The target is an XRE family transcriptional regulator from Flavobacteriales.

Target sequence: MERIKINIEKLKKETHSANDYLDEKYGKQGTAEREEFTKKALAFYYGELIKEKRKEKNLTQQQLADQIGKERAYIAKIEQGKTDLQISNFVQIINALGLTLQIA

Starting binder sequence: GPPPFGPFIKRMFIVKVNGKLFFFLFGSFINDNGKPLLLILIYELKNGKLEEIDALYRRPPGKVTEDDIDSFFDDDDVFIDLDLDD

Computed backbone of the complex, before any changes:
């Protein structure tokens, strides 16, 4: 059954393409320049997500690092938005924070 | 360095549609005319890698709100919903 719980048609009807803007500022899709933009955007969002959920669980950076077998500095760098975090490592961290994400 | 989005509204959704995972990154920025716009970046997780699907923006008649963003999603489909507003 087609899911209708994300309304992509409404999203596109109420928005405009930002591709020309991103192409001008960050390079066209598929270029190394555009890939670098994507990497930085994801690093920022991963860091903010991890920081907010860690604080919500009342965990220190050291405590979260211990739960996943890493050093505190690893968590600190991720939360600063400076790490090109692999999806598998992202999933490991968010699952330690009680956020269930299954990668098929 | 500074984030790719402005400081006003930042939301991330990870949603599953027809067995596929999509990452939606919502953020605001100030356009050339000094007006805030909502920027939406959409990626699909394929073979352990995020691939760009689309990039969209919205011109609000005024301030972009959380209700504007939430209207595009049913919460039952959202695995991760993070409010990144400061």
């Amino acid at each position: 059954m087609e899911r209708i719980k994300i309304n992509i048609e409404k999203l596109k009807k109420e928005t405009h393409s930002a591709n020309d803007y991103l192409d001008e500022k960050y390079g066209k899709q598929g270029t190394a320049e555009r890939e670098e933009f994507t990497k930085k955007a994801l690093a920022f969002y991963y860091g903010e997500l991890i920081k907010e959920k860690r604080k919500e669980k009342n965990l220190t950076q050291q405590q979260l690092a211990d739960q996943i077998g890493k050093e505190r500095a690893y968590i600190a760098k991720i939360e600063q938005g400076k790490t090109d975090l692999q999806i598998s490592n992202f999933v490991q961290i968010i699952n330690a924070l009680g956020l269930t994400l299954q990668i098929a | 360095g500074p984030p790719p989005f402005g400081p006003f509204i930042k939301r991330m959704f990870i949603v599953k549609v027809n067995g596929k995972l999509f990452f939606f990154l919502f953020g605001s920025f100030i356009n050339d005319n000094g007006k805030p716009l909502l920027l939406i970046l959409i990626y699909e997780l394929k073979n352990g890698k995020l691939e760009e699907i689309d990039a969209l923006y919205r011109r609000p008649p005024g301030k972009v709100t959380e209700d504007d963003i939430d209207s595009f999603f049913d919460d039952d489909d959202v695995f991760i919903d993070l409010d990144l507003d400061d």

Every structure and effect described here is predicted, and none rests on a binding measurement.

## Variant 1

Q: Would one anticipate a drop in predicted binding after changing the binder's proline 4 to leucine and valine 17 to isoleucine?

A: No, comparable binding is predicted, so the starting design remains the parent sequence. Neither original residue has a steady contact. Leu4 reaches from a loop to target Tyr26 and Phe37, and Ile17 grazes target Ile6 and Ile8, but this added hydrophobic contact brings no evident gain.

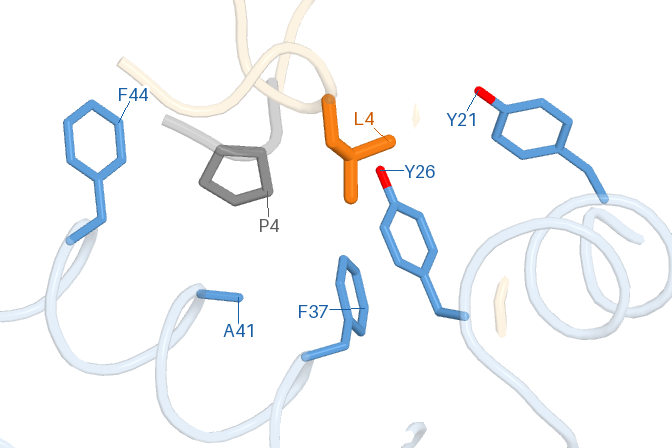
Proline 4 to leucine near target Tyr26 and Phe37, with the old side chain gray, the new one orange and target residues blue. These views use one predicted model apiece and draw its polar contacts as dashes; a bond that most other predictions lack is treated as absent in the text.

## Variant 2

Q: Are tyrosine 43 to glutamate and leucine 56 to histidine predicted to impair binding?

A: Yes, predicted binding is impaired, and the parent sequence stays. Tyr43, in strand 3, rests on target Thr38 and hydrogen-bonds to it, whereas Glu43 hardly reaches it. His56, in strand 4, gains a hydrogen bond to target Thr15 but gives up leucine's contact with target Leu11. The binder shifts, and either loss of packing could be responsible.

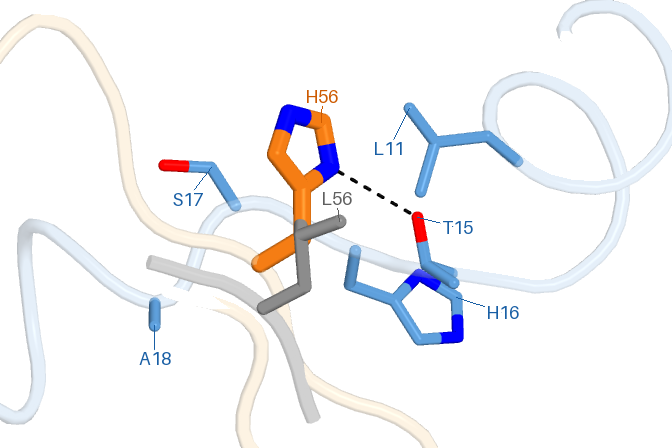
Leucine 56 to histidine beside target Leu11 and Thr15.

## Variant 3

Q: Do phenylalanine 24 to aspartate and phenylalanine 79 to glutamine reduce the computed affinity?

A: No, they leave it about as is, and neither is kept. Asp24, in strand 2, retains little of the ring's contact with target Ile6, and loop position 79 has no steady partner either way. The packing of Phe24 appears dispensable here.

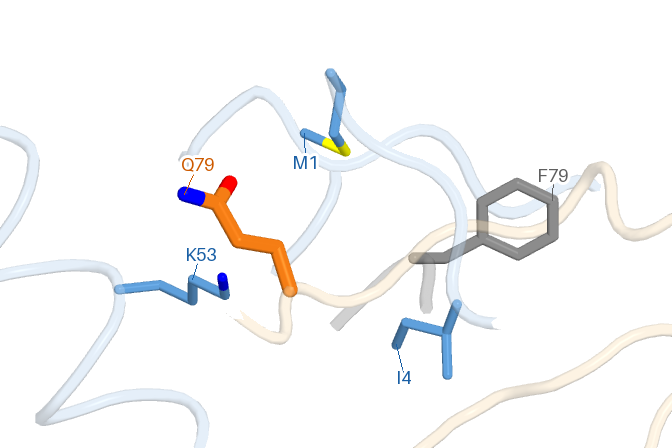
Phenylalanine 79 to glutamine near target Met1, Ile4 and Lys53, with the old binder overlaid on the new pose.

## Variant 4

Q: Would phenylalanine 5 to methionine and lysine 16 to isoleucine be expected to weaken binding?

A: No, similar binding is expected, and the parent sequence stands. Met5 brushes target Phe44, where Phe5 had no steady contact. In strand 1, Ile16 loses the backbone hydrogen bond from Lys16 to target Arg3. The binder repositions, suggesting that it can manage without this bond.

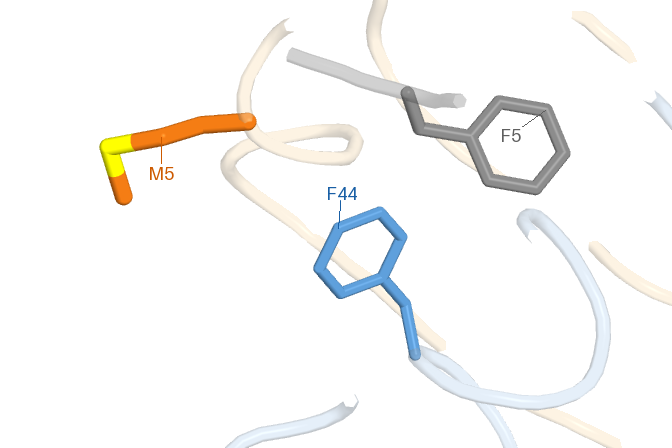
Phenylalanine 5 to methionine near target Phe44, with the old binder overlaid on the new pose.

## Variant 5

Q: Do glutamate 52 to lysine and arginine 58 to glutamine impair modelled binding?

A: Yes, modelled binding is severely impaired, and both are discarded. Glu52, in strand 4, forms a salt bridge with target Arg34, while Lys52 puts a positive charge beside that arginine. The binder shifts, and its Tyr43 loses the hydrogen bond to target Thr38. Gln58 gains a hydrogen bond to target Glu14, which Arg58 only grazed. Charge repulsion at 52 is the likelier cause, though it is not tested alone.

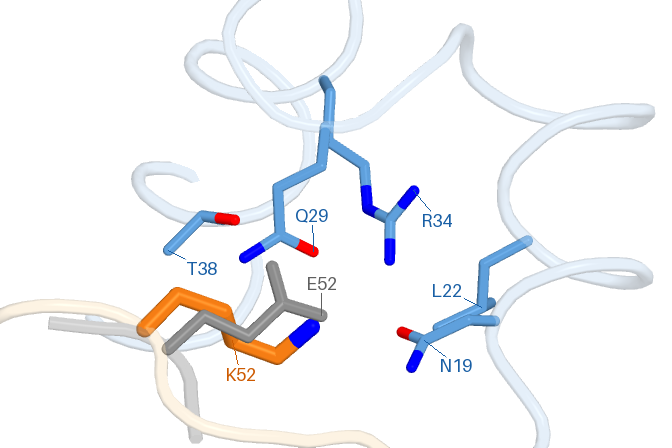
Glutamate 52 to lysine beside target Gln29 and Arg34.

## Variant 6

Q: Do lysine 16 to arginine and leucine 41 to valine lower the predicted affinity?

A: No, it stays roughly level, so the parent sequence is unchanged. Arg16 exchanges the bond to target Arg3 for one to the backbone of target Gln102. The shorter Val41, in strand 3, leaves target Phe37 and just reaches target Leu22. The changes may be minor or may offset each other.

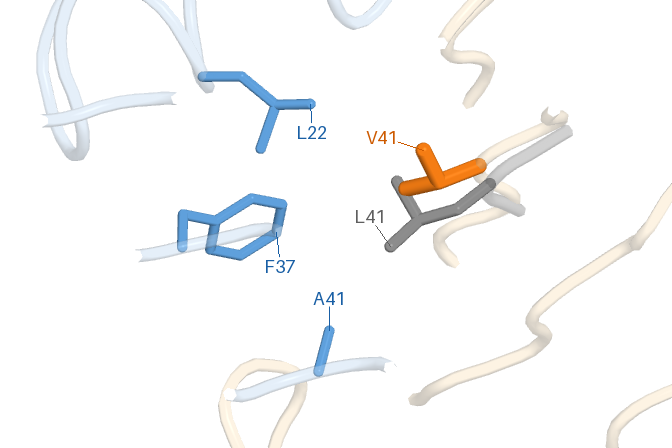
Leucine 41 to valine near target Leu22, Phe37 and Ala41.

## Variant 7

Q: Would one anticipate poorer predicted binding with glycine 1 to serine and lysine 16 to methionine?

A: Yes, binding is predicted to weaken, and neither is retained. Ser1 makes a faint new contact with target Tyr26, and Met16 lies against target Met1 instead of bonding to target Arg3. Variants 4 and 6 lose that same bond without evident cost, so the contacts do not explain the decline.

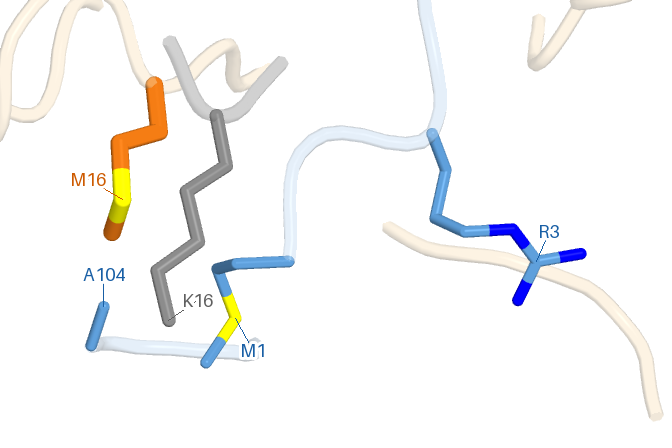
Lysine 16 to methionine near target Met1, Arg3 and Ala104.

## Variant 8

Q: Are arginine 11 to lysine and leucine 21 to tryptophan predicted to harm binding?

A: No; predicted binding is left intact, and the parent sequence remains. Either residue at 11 only skims target Tyr45. In strand 2, Leu21 grazes target Ile103, while the larger Trp21 settles on target Leu101. The extra bulk seems to be accommodated without being rewarded.

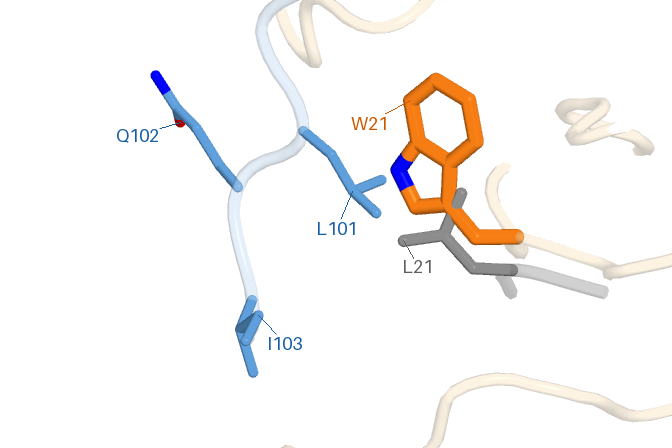
Leucine 21 to tryptophan beside target Leu101, Gln102 and Ile103.

## Variant 9

Q: Do phenylalanine 29 to isoleucine and aspartate 74 to lysine reduce the computed affinity?

A: Yes, they reduce it, and both are dropped. Ile29, in strand 2, still lies on target Tyr21 but has no aromatic ring. Lys74, in strand 5, keeps the backbone pairing with target Lys5 while its packing moves from that residue to target Asn7. The missing ring or a positive charge near target Lys5 could account for the loss.

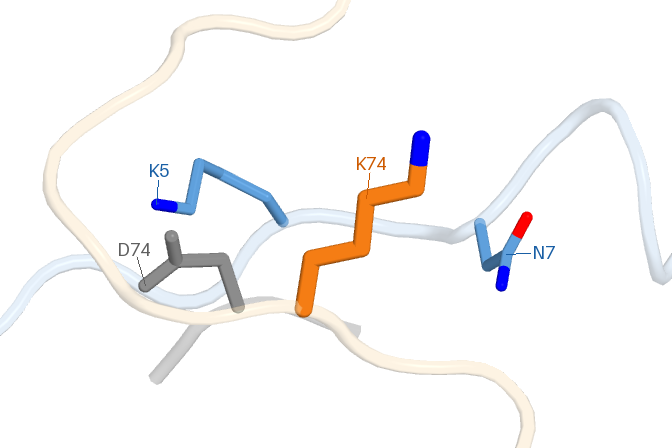
Aspartate 74 to lysine beside target Lys5 and Asn7.

## Variant 10

Q: Would the variant with valine 17 to isoleucine and aspartate 81 to serine be expected to bind less well than the parent sequence?

A: No, comparable binding is expected, and neither is adopted. Ile17 again makes only a glancing contact with target Ile6, and loop position 81 has no steady contact before or after. The interface changes very little.

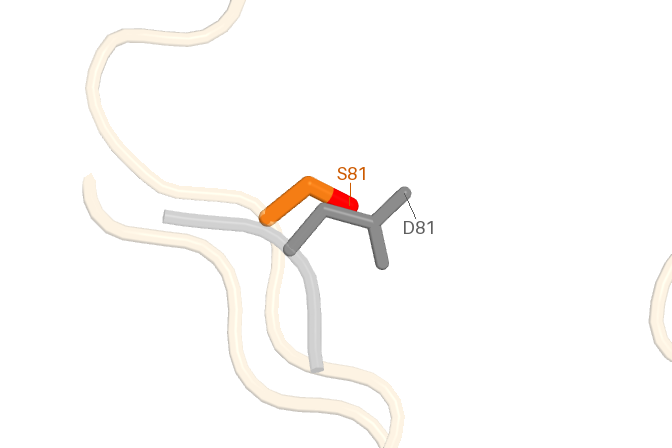
Aspartate 81 to serine, with no target residue close enough to draw.

## Variant 11

Q: Do phenylalanine 29 to aspartate and arginine 58 to lysine impair predicted binding?

A: No, they improve predicted binding, and this becomes the parent sequence. Phe29 simply rests on target Tyr21. Asp29 keeps that contact, hydrogen-bonds to target Tyr21 and Tyr26, and forms a salt bridge with target Lys25. Lys58 makes a salt bridge with target Glu14, which the arginine scarcely reached.

The binder shifts, bringing its Ile30 backbone into hydrogen bonds with target Tyr21 and Lys25, though its Asp54 loses a bond to target Asn19. Better polar pairing probably explains the gain, but the two substitutions cannot be credited separately.

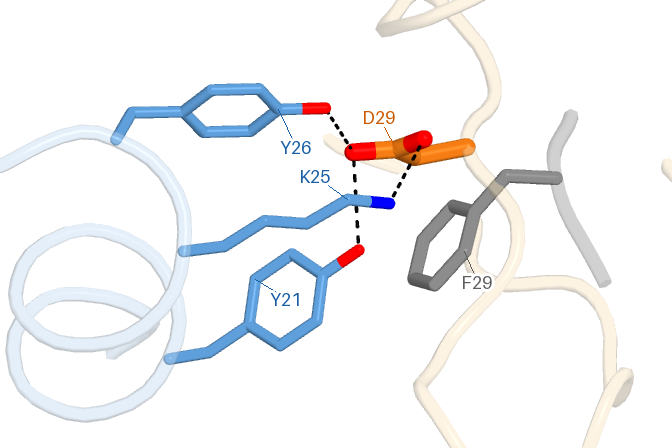
Phenylalanine 29 to aspartate among target Tyr21, Lys25 and Tyr26.

## Variant 12

Q: Do methionine 12 to leucine and leucine 82 to serine lower the modelled affinity?

A: No, they raise it, and both pass into the parent sequence. Met12, in strand 1, lies against target Tyr45 and Tyr46, and Leu12 keeps only the former. Loop position 82 has no steady contact in either form. The contacts offer no explanation, although the less flexible leucine at 12 or a more polar loop might help.

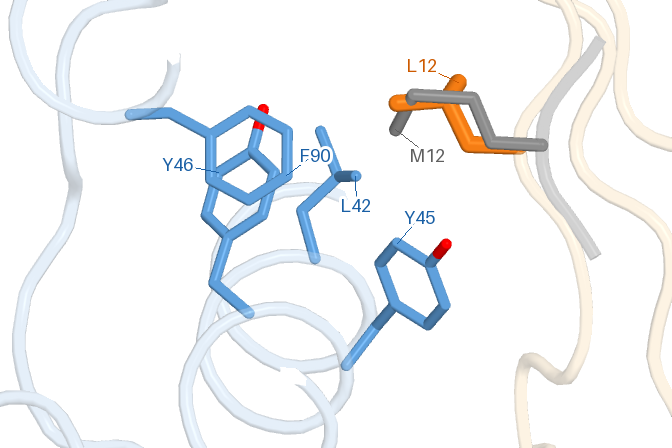
Methionine 12 to leucine near target Leu42, Tyr45, Tyr46 and Phe90.

## Variant 13

Q: Would one anticipate a loss of predicted binding from glutamate 51 to lysine and leucine 84 to valine?

A: No, much the same binding is predicted, and the parent sequence holds. Position 51 has no steady target partner, which may be why reversing its charge is tolerated. In the binder's tail, Val84 rests on target Phe90, replacing leucine's light touch on target Leu101.

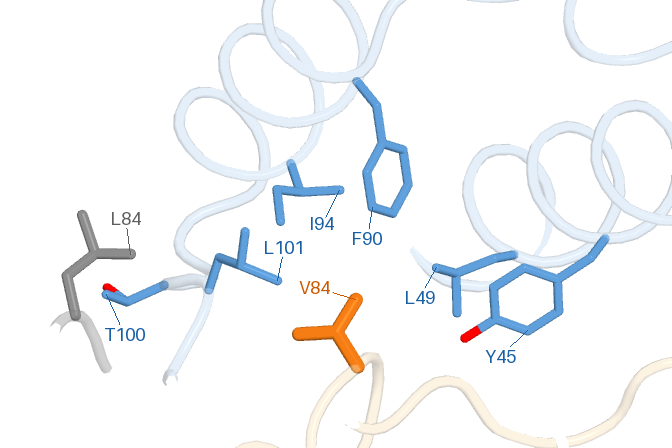
Leucine 84 to valine near target Phe90 and Leu101, with the old binder overlaid on the new pose.

## Variant 14

Q: Are lysine 58 to glutamate and phenylalanine 73 to glutamate predicted to impair binding?

A: Yes, predicted binding suffers, and neither is kept. Glu58 cannot form lysine's salt bridge with target Glu14. Phe73, in strand 5, covers target Ile4 and Ile6, whereas Glu73 leaves them and only brushes target Lys5 and Asn7. Each substitution removes a chemically well-matched contact, so both may contribute.

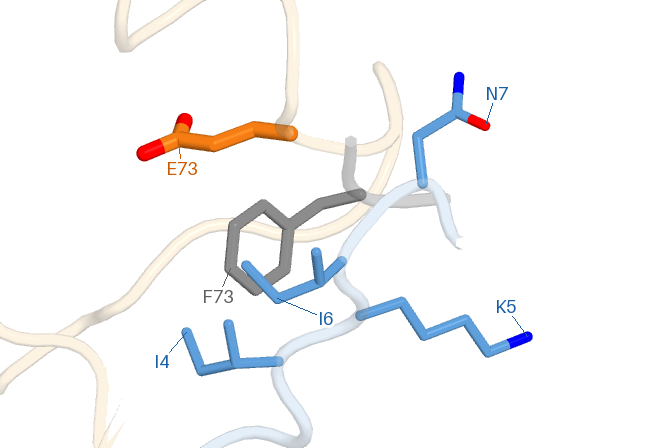
Phenylalanine 73 to glutamate along target Ile4, Lys5, Ile6 and Asn7.

## Variant 15

Q: Do phenylalanine 13 to tyrosine and leucine 56 to methionine reduce the computed affinity?

A: No, they leave it essentially as is, and are not carried forward. Tyr13, in strand 1, keeps most of the ring's packing and adds hydrogen bonds to the backbone of target Ile4 and Ile6. These may merely replace bonds to water. Met56 covers target Leu11 and Thr15 just as leucine does.

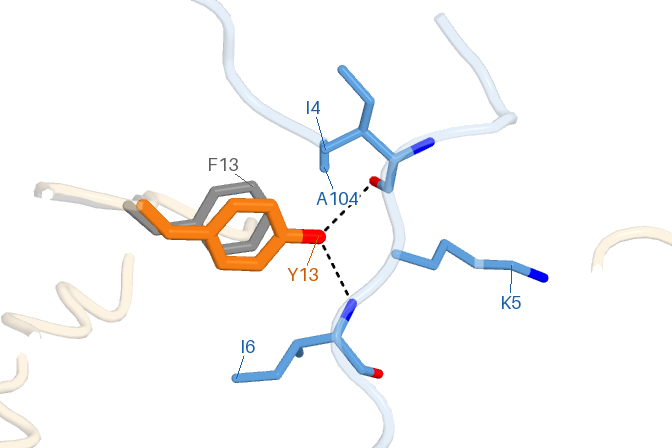
Phenylalanine 13 to tyrosine beside target Ile4, Lys5, Ile6 and Ala104.

## Variant 16

Q: Would isoleucine 30 to asparagine and glutamate 52 to arginine be expected to weaken binding?

A: Yes, binding is predicted to be weaker, so the parent sequence stays. Asn30 loses the backbone hydrogen bonds to target Tyr21 and Lys25. Arg52 hydrogen-bonds to target Asn19 and Gln29 but replaces the salt bridge to target Arg34 with like charges. The binder shifts, rearranging contacts near its N-terminus. Repulsion would fit variant 5 too, though the loss at 30 may also matter.

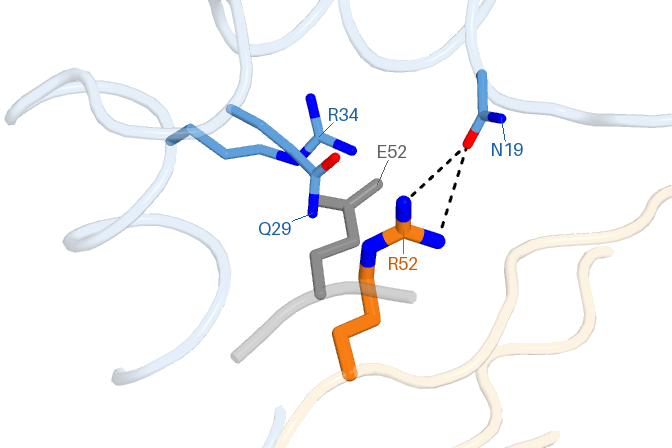
Glutamate 52 to arginine among target Asn19, Gln29 and Arg34.

## Variant 17

Q: Do lysine 16 to arginine and aspartate 74 to asparagine impair modelled binding?

A: No; modelled binding is left intact, and the parent sequence is retained. Position 16 now pairs its backbone with target Ala104, and arginine preserves this. Asn74 loses aspartate's contacts with target Asn7 but keeps the backbone pairing with target Lys5. A negative charge at 74 therefore seems unnecessary.

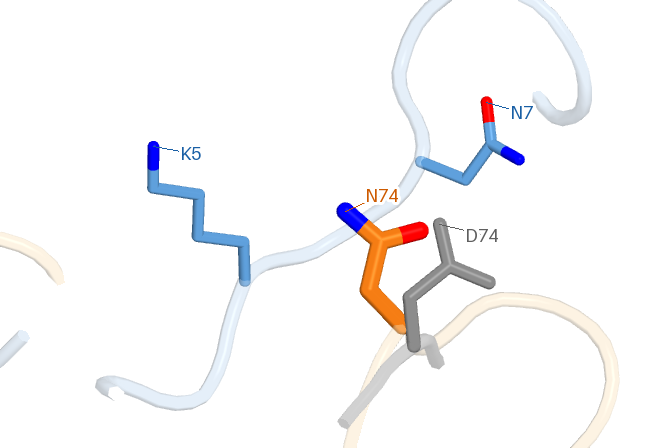
Aspartate 74 to asparagine beside target Lys5 and Asn7.

## Variant 18

Q: Do glycine 1 to asparagine and leucine 39 to isoleucine reduce the predicted affinity?

A: Yes, they reduce it, and both are set aside. Asn1 loses glycine's faint contacts with target Phe44 and Glu48. Ile39, in strand 3, packs against target Tyr21, where leucine grazed target Ala18, Tyr21 and Leu22. These small changes give no clear cause. Variant 7 also replaces Gly1 and declines, but neither variant isolates that position.

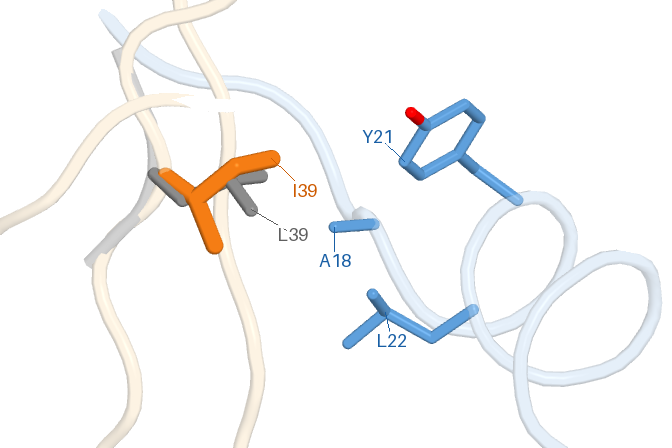
Leucine 39 to isoleucine near target Ala18, Tyr21 and Leu22.

## What the predictions favor

The best design is variant 12, which carries Leu12, Asp29, Lys58 and Ser82 and is predicted to bind better than the starting design.

Final binder sequence: GPPPFGPFIKRLFIVKVNGKLFFFLFGSDINDNGKPLLLILIYELKNGKLEEIDALYKRPPGKVTEDDIDSFFDDDDVFIDSDLDD

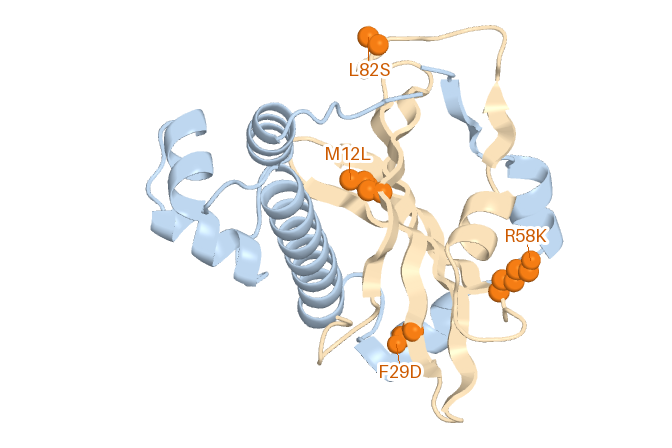
The final complex, with the target pale blue, the binder pale orange and side chains that differ from the start as orange spheres.

The predictions favor matched charges along the target's helices: binder Glu52 facing target Arg34, Lys58 facing target Glu14, and Asp29 among target Tyr21, Lys25 and Tyr26. They also favor keeping binder Phe73 on target Ile4 and Ile6, Tyr43 on target Thr38, leucine or methionine at 56 on target Leu11, and Leu12 on target Tyr45. Backbone hydrogen bonds join binder positions 14 and 16 to target Ala104, 55 and 57 to target Ala18 and His16, and 72 and 74 to target Asn7 and Lys5.

Since the substitutions come in pairs, each preference is an inference. The clearest thing to avoid is a positive charge at binder position 52. Glutamate at 43, 58 or 73 and lysine at 74 also accompany weaker predicted binding, while extra hydrophobic contact at 4, 17, 21 or 84 brings no evident benefit.